Mutations in a nanobody directed at a bacterial DUF488 domain-containing protein

Target sequence: MIRIKRVYEAPAPDDGPRFLVDRLWPRGLKKEELQLAGWLKEVAPSDALRHWFGHDSAKWEEFCQRYYAELETNSVAWQPLLDMARRQSITLLCSAHDKEHNNAVALRLFLESRIDDGH

Starting nanobody, numbered sequentially rather than by an antibody scheme: EVQLVESGGGLVQPGGSLRLSCAASGRIFDILSMGWYRQAPGKGRELVAGITGEVGLIGYADSVKGRFTISRDNAKNTLYLQMNSLRPEDTAVYYCAFMIIRDPDDPGDTEDYWGQGTLVTVSS

The predicted pose of the binder on its target:
Amino acid sequence: MIRIKRVYEAPAPDDGPRFLVDRLWPRGLKKEELQLAGWLKEVAPSDALRHWFGHDSAKWEEFCQRYYAELETNSVAWQPLLDMARRQSITLLCSAHDKEHNNAVALRLFLESRIDDGH
Amino acid sequence: EVQLVESGGGLVQPGGSLRLSCAASGRIFDILSMGWYRQAPGKGRELVAGITGEVGLIGYADSVKGRFTISRDNAKNTLYLQMNSLRPEDTAVYYCAFMIIRDPDDPGDTEDYWGQGTLVTVSS
Repeated sequence: MIRIKRVYEAPAPDDGPRFLVDRLWPRGLKKEELQLAGWLKEVAPSDALRHWFGHDSAKWEEFCQRYYAELETNSVAWQPLLDMARRQSITLLCSAHDKEHNNAVALRLFLESRIDDGH
Repeated sequence: EVQLVESGGGLVQPGGSLRLSCAASGRIFDILSMGWYRQAPGKGRELVAGITGEVGLIGYADSVKGRFTISRDNAKNTLYLQMNSLRPEDTAVYYCAFMIIRDPDDPGDTEDYWGQGTLVTVSS
């Protein structure tokens, strides 16, 4: 239900609403190229956390814990996204090169844990 | 140059209602998000309600859910906050904020604009 794509991957019909979840706009892309339902800067990790993480996969587990703490104090930003994800497929877009250890993956895990309360 | 002007604040009794408005003027290409923030004496500024994206994702702080309603009129670039069932703890200066794209050819060039604030006092 929650897909992740890099901003350079082609849109697909089953993406559903598409959201950019990075704090920074991807270089070289115009708005119309992304077909965004929204740019959700407020759900992205803080600048301090992003700089501390520095795409260092050795910090992944601590990054997730610190990011989830940020999200828990900012439910205004993500609760509507969770509500939409319960009703339909959505796609989270990011520019990170590491497809396994990035903020979109962390956000999906956070949201999925809250959807899976019936399992 | 974008300017935001809030209105609608005032003194009300507990249980009362107020409707805040925030009108944006100036050259606006694209609005990424709109929000109402508040700052009570001795506290930091907190996000109360926000609308994000063209799809219009609306979120509320837990303290105001069911009592406050955010809405917008995109044709007038105006943001509203209907505040019902007001409580003394809602007393604060309320600010609207828009995040906009400054340059349509560079969507990453964004800027936050803030109003001057409007005081809401809830007291008997």

All structures and changes in binding described here are computational predictions, not experimental observations.

Trial 1. The CDR2 pair L57V/I58L was predicted to diminish binding greatly. In the starting design, L57 lay against target F19, L40 and P80, while I58 only grazed P80. The variant could not be placed reliably on the target. Shortening a side chain in that hydrophobic patch was a plausible cause, but this trial could not separate the two mutations.

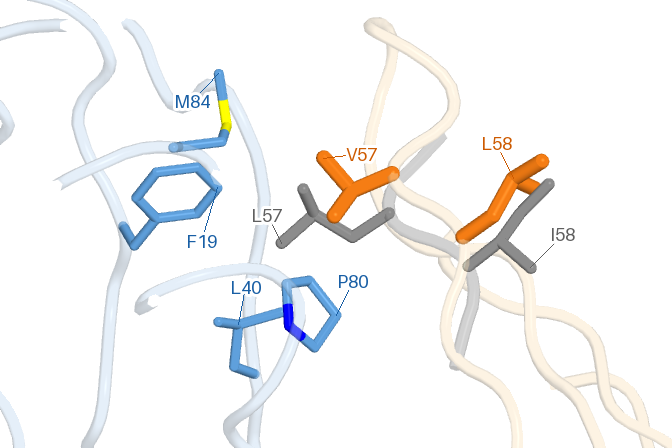
L57V/I58L near target F19, L40, P80 and M84, with old side chains in gray, new ones in orange and target residues in blue. Each close-up shows one of several predicted models, with close polar atoms joined by dashes; the description keeps to bonds found in a majority of the models.

Trial 2. With L32I/D105N, predicted affinity increased. In CDR1, isoleucine rested on target W39 just as leucine had, and position 105 in CDR3 had no lasting contact as either aspartate or asparagine. The contacts therefore did not explain the gain, and neither mutation could be credited alone. Both were carried forward in the new parent.

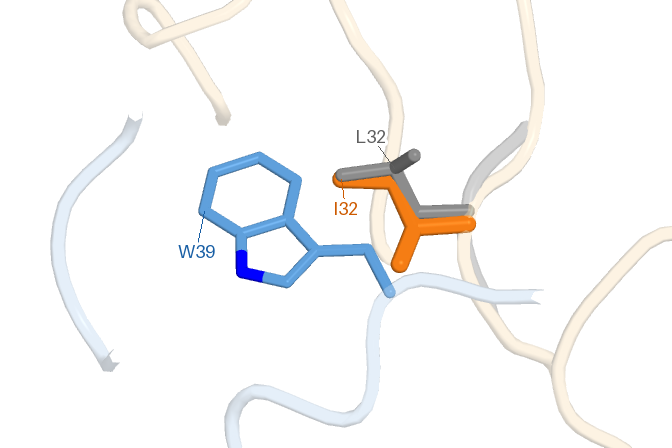
L32I beside target W39.

Trial 3. T52N/P107I left predicted affinity essentially unchanged. In CDR2, T52 had packed against target L40, whereas asparagine only brushed L40, E42 and A77. In CDR3, isoleucine kept the proline's contact with target W25 and also reached K31. Nanobody S33 gained a hydrogen bond to target E42. Gains and losses may have cancelled, and the parent was retained.

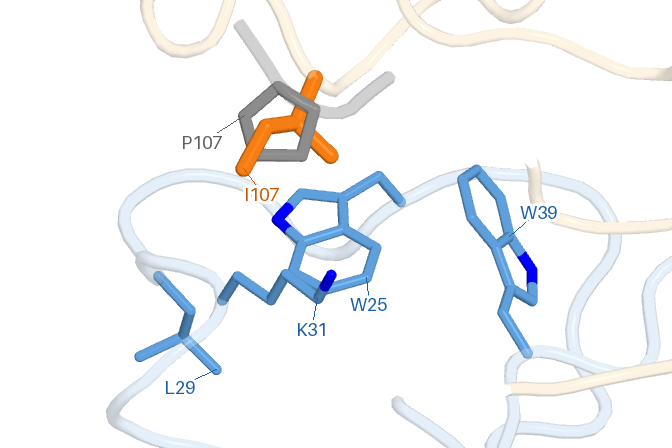
P107I with target W25, L29, K31 and W39.

Trial 4. D30E/I32M, both in CDR1, was computed to be strongly unfavorable. Glutamate preserved the aspartate's salt bridge to target K31, and methionine still lay on W39. Nanobody I101 and P107 even gained contacts with target K31 and K30, respectively, but V55 lost its backbone hydrogen bond to target A37. The longer, more flexible side chains may have disturbed the seating of CDR2, although neither could be blamed individually.

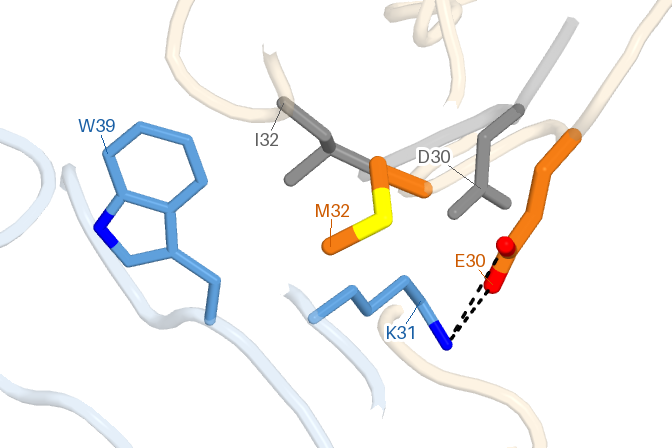
D30E/I32M with target K31 and W39.

Trial 5. G53I in CDR2 was predicted to diminish binding sharply. The glycine had sat in light contact with target A37 and G38, right beside the nanobody residues that hydrogen-bonded to the A37 backbone. With isoleucine, no reliable binding mode emerged. There was probably too little room for a branched side chain where the two backbones approached each other.

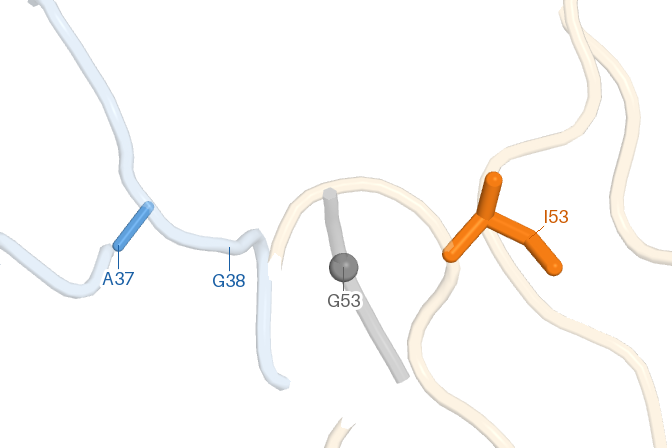
G53I beside target A37 and G38.

Trial 6. Predicted affinity decreased with L57Y. The parent's leucine contacted target F19, L40, P80 and M84, and tyrosine traded L40 for A37. Nanobody E54 and V55 both lost their backbone hydrogen bonds to A37, and V55 also came away from F19. The larger ring seemed to fit the patch only by displacing the neighboring part of CDR2.

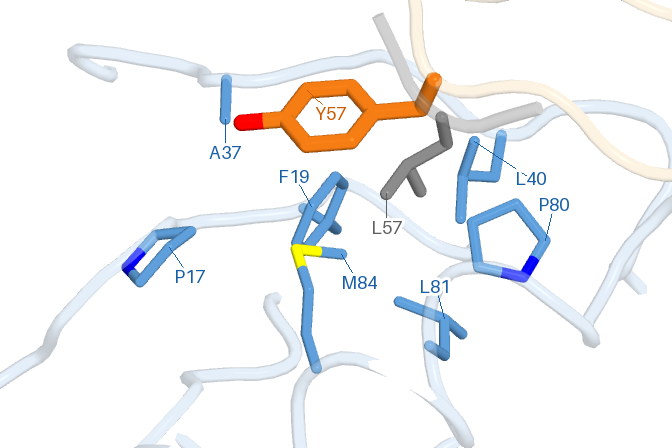
L57Y among target P17, F19, A37, L40, P80, L81 and M84.

Trial 7. T52Q was computed to be favorable. Glutamine maintained the threonine's packing against target L40 and added a hydrogen bond to the backbone of A77, while nanobody S33 formed one to target E42. The S33 bond had also appeared with T52N/P107I, without a net gain. This suggested that glutamine's extra length mattered, letting it reach A77 without giving up L40. The mutation joined the parent.

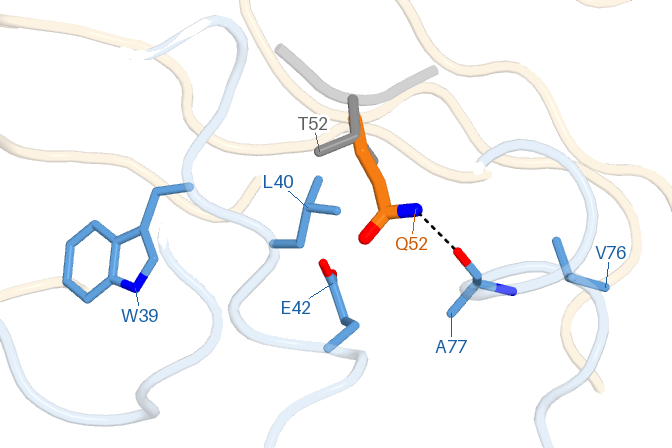
T52Q with target W39, L40, E42, V76 and A77.

Trial 8. P107V was computed to be roughly neutral. Valine lay against target W25 as proline had, so this CDR3 contact apparently could be made by a small nonpolar side chain without the proline ring. The parent kept P107.

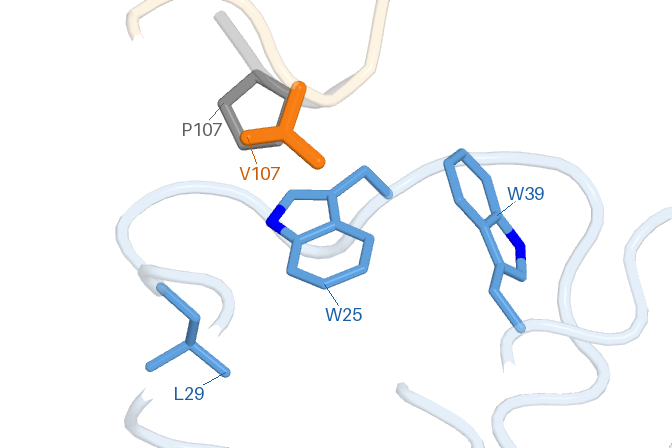
P107V near target W25, L29 and W39.

Trial 9. L57R produced a large decrease in predicted affinity. By now the parent's leucine was nestled among target F19, L40, P80, L81 and M84, and the arginine variant yielded no dependable model of the complex. These nonpolar residues offer little to compensate for burying a charge, which probably made arginine a poor match, as may its length.

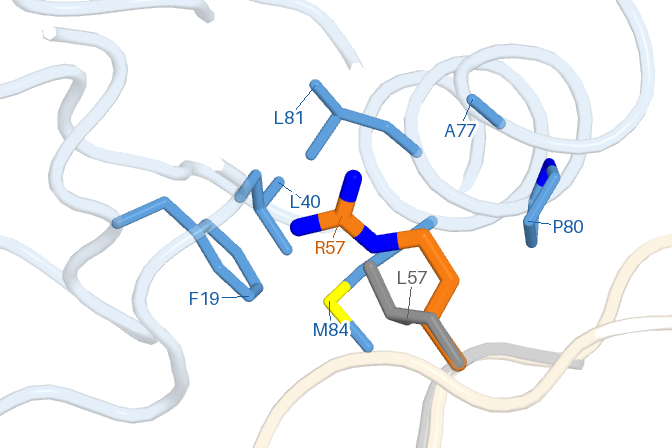
L57R laid onto the parent's pose, with target F19, L40, A77, P80, L81 and M84.

Trial 10. L57V, this time alone, was computed to be strongly unfavorable. Valine still touched target F19 and P80 but no longer reached L40, L81 or M84. Nanobody V55 lost its contact with F19, and the hydrogen bond from S33 to target E42 disappeared. Hydrophobicity was evidently not enough without leucine's reach, and this mutation may have accounted for much of the loss in trial 1.

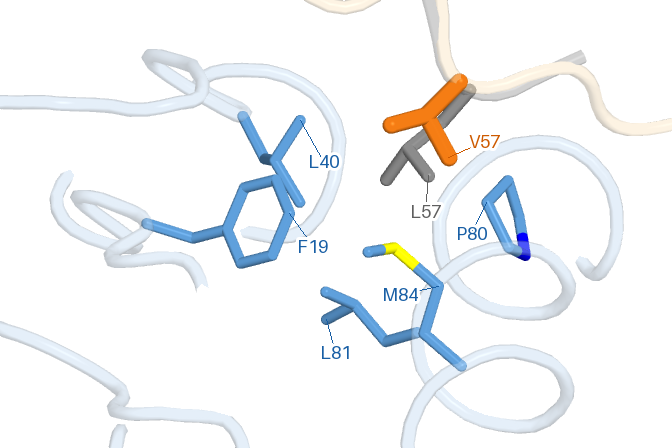
L57V with target F19, L40, P80, L81 and M84.

Trial 11. S33F in CDR1 was predicted to diminish binding. The serine hydroxyl had hydrogen-bonded to target E42, whereas phenylalanine merely leaned against that residue. Replacing a polar partner with a bulky nonpolar ring likely left the carboxylate less well satisfied.

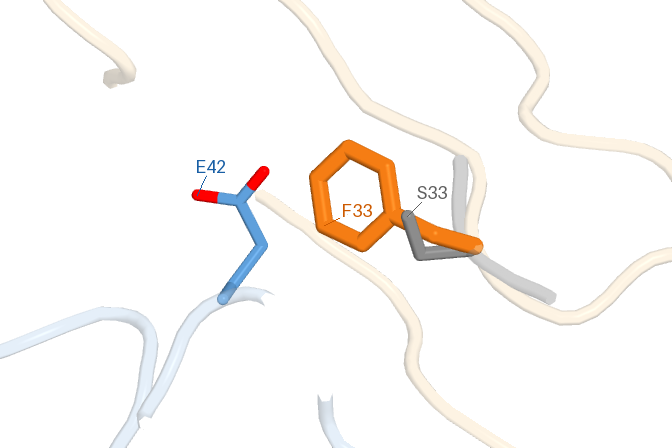
S33F beside target E42.

Trial 12. Predicted affinity decreased steeply with G53D. Aspartate made no persistent contact in place of glycine's light touch on target A37 and G38. Hydrogen bonds were also lost from nanobody S33 to target E42, from Q52 to the A77 backbone and from E54 to the A37 backbone. Together with G53I, this suggested that the difficulty was having a side chain here, whether nonpolar or charged, or losing glycine's backbone freedom.

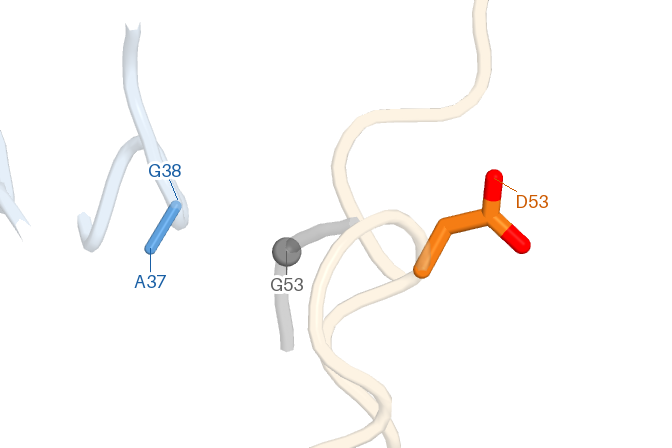
G53D beside target A37 and G38.

Trial 13. D30N made no appreciable difference to predicted affinity. The salt bridge from this CDR1 position to target K31 became a neutral hydrogen bond, implying that the negative charge had contributed little, as is common for ion pairs near solvent. The parent stayed as it was.

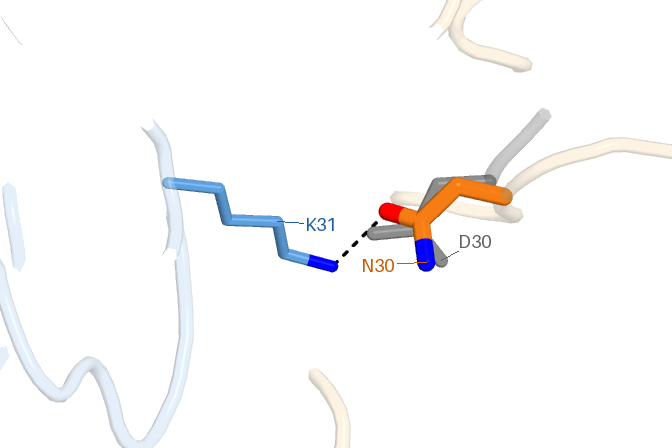
D30N beside target K31.

Trial 14. D30W was predicted to boost binding. Tryptophan gave up the salt bridge to target K31 and instead packed against W25, K31, L36 and W39. Nanobody F29 also came into contact with K31, and I101 with W39. The broad indole probably covered aromatic and aliphatic surface that aspartate had left unused, more than repaying the loss of a dispensable charge. The mutation was carried forward.

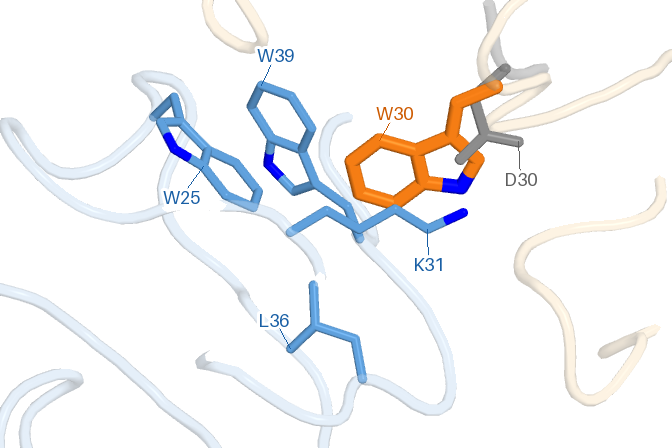
D30W among target W25, K31, L36 and W39.

Trial 15. L57V, now on the parent containing W30, was again predicted to diminish binding greatly. As before, valine retained target F19 and P80 but lost leucine's contacts with L40, L81 and M84. The added packing in CDR1 apparently could not make up for an underfilled patch at CDR2, and L57 was retained.

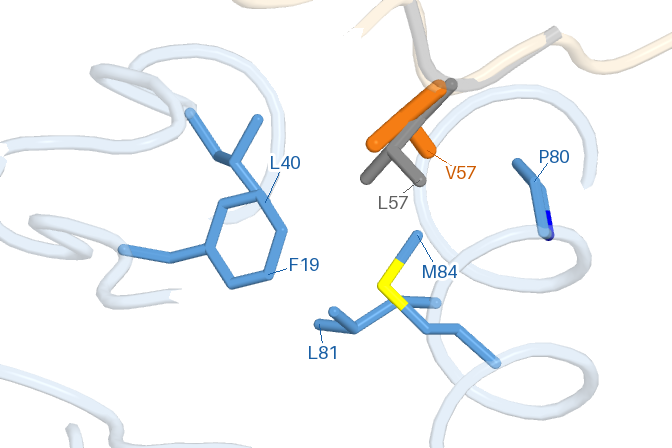
L57V with target F19, L40, P80, L81 and M84.

The best design was the one from trial 14, carrying D30W/L32I/T52Q/D105N. Its predicted affinity was far higher than that of the starting nanobody, and its interface was modelled with confidence.

Final sequence: EVQLVESGGGLVQPGGSLRLSCAASGRIFWIISMGWYRQAPGKGRELVAGIQGEVGLIGYADSVKGRFTISRDNAKNTLYLQMNSLRPEDTAVYYCAFMIIRDPNDPGDTEDYWGQGTLVTVSS

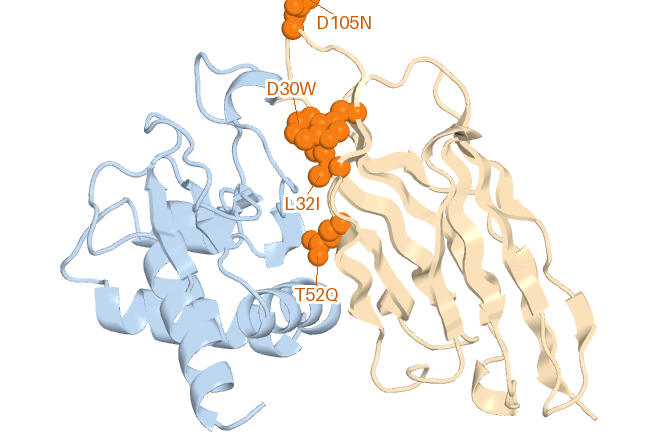
The whole final complex, with the target in pale blue, the nanobody in pale orange and side chains that differ from the start as orange spheres.

Against this target, the predictions favored a binder that filled two largely nonpolar patches. The one formed by target F19, L40, P80, L81 and M84 was best served by leucine at nanobody position 57, with V55 alongside; the shorter valine, bulkier tyrosine and charged arginine all fared worse at 57. The other, around target W25, K31, L36 and W39, favored a large aromatic side chain at nanobody position 30 over a salt bridge. Nanobody I32, I101 and T110 also lay against W39, and position 107 accepted proline or valine against W25. Contacts from nanobody L47 to target V76, and from M99 and T110 to K41, were present but untested.

The predictions also favored a close polar fit between these patches: glycine at nanobody position 53, backbone hydrogen bonds from E54 and V55 to target A37, a glutamine at 52 long enough to reach the A77 backbone, and a small hydrogen-bond donor at 33 facing E42. The changes to avoid were a side chain at 53, a bulky nonpolar group at 33, a departure from leucine's size and character at 57, and the D30E/I32M combination, which, like L57Y and G53D, loosened the backbone pairing with target A37.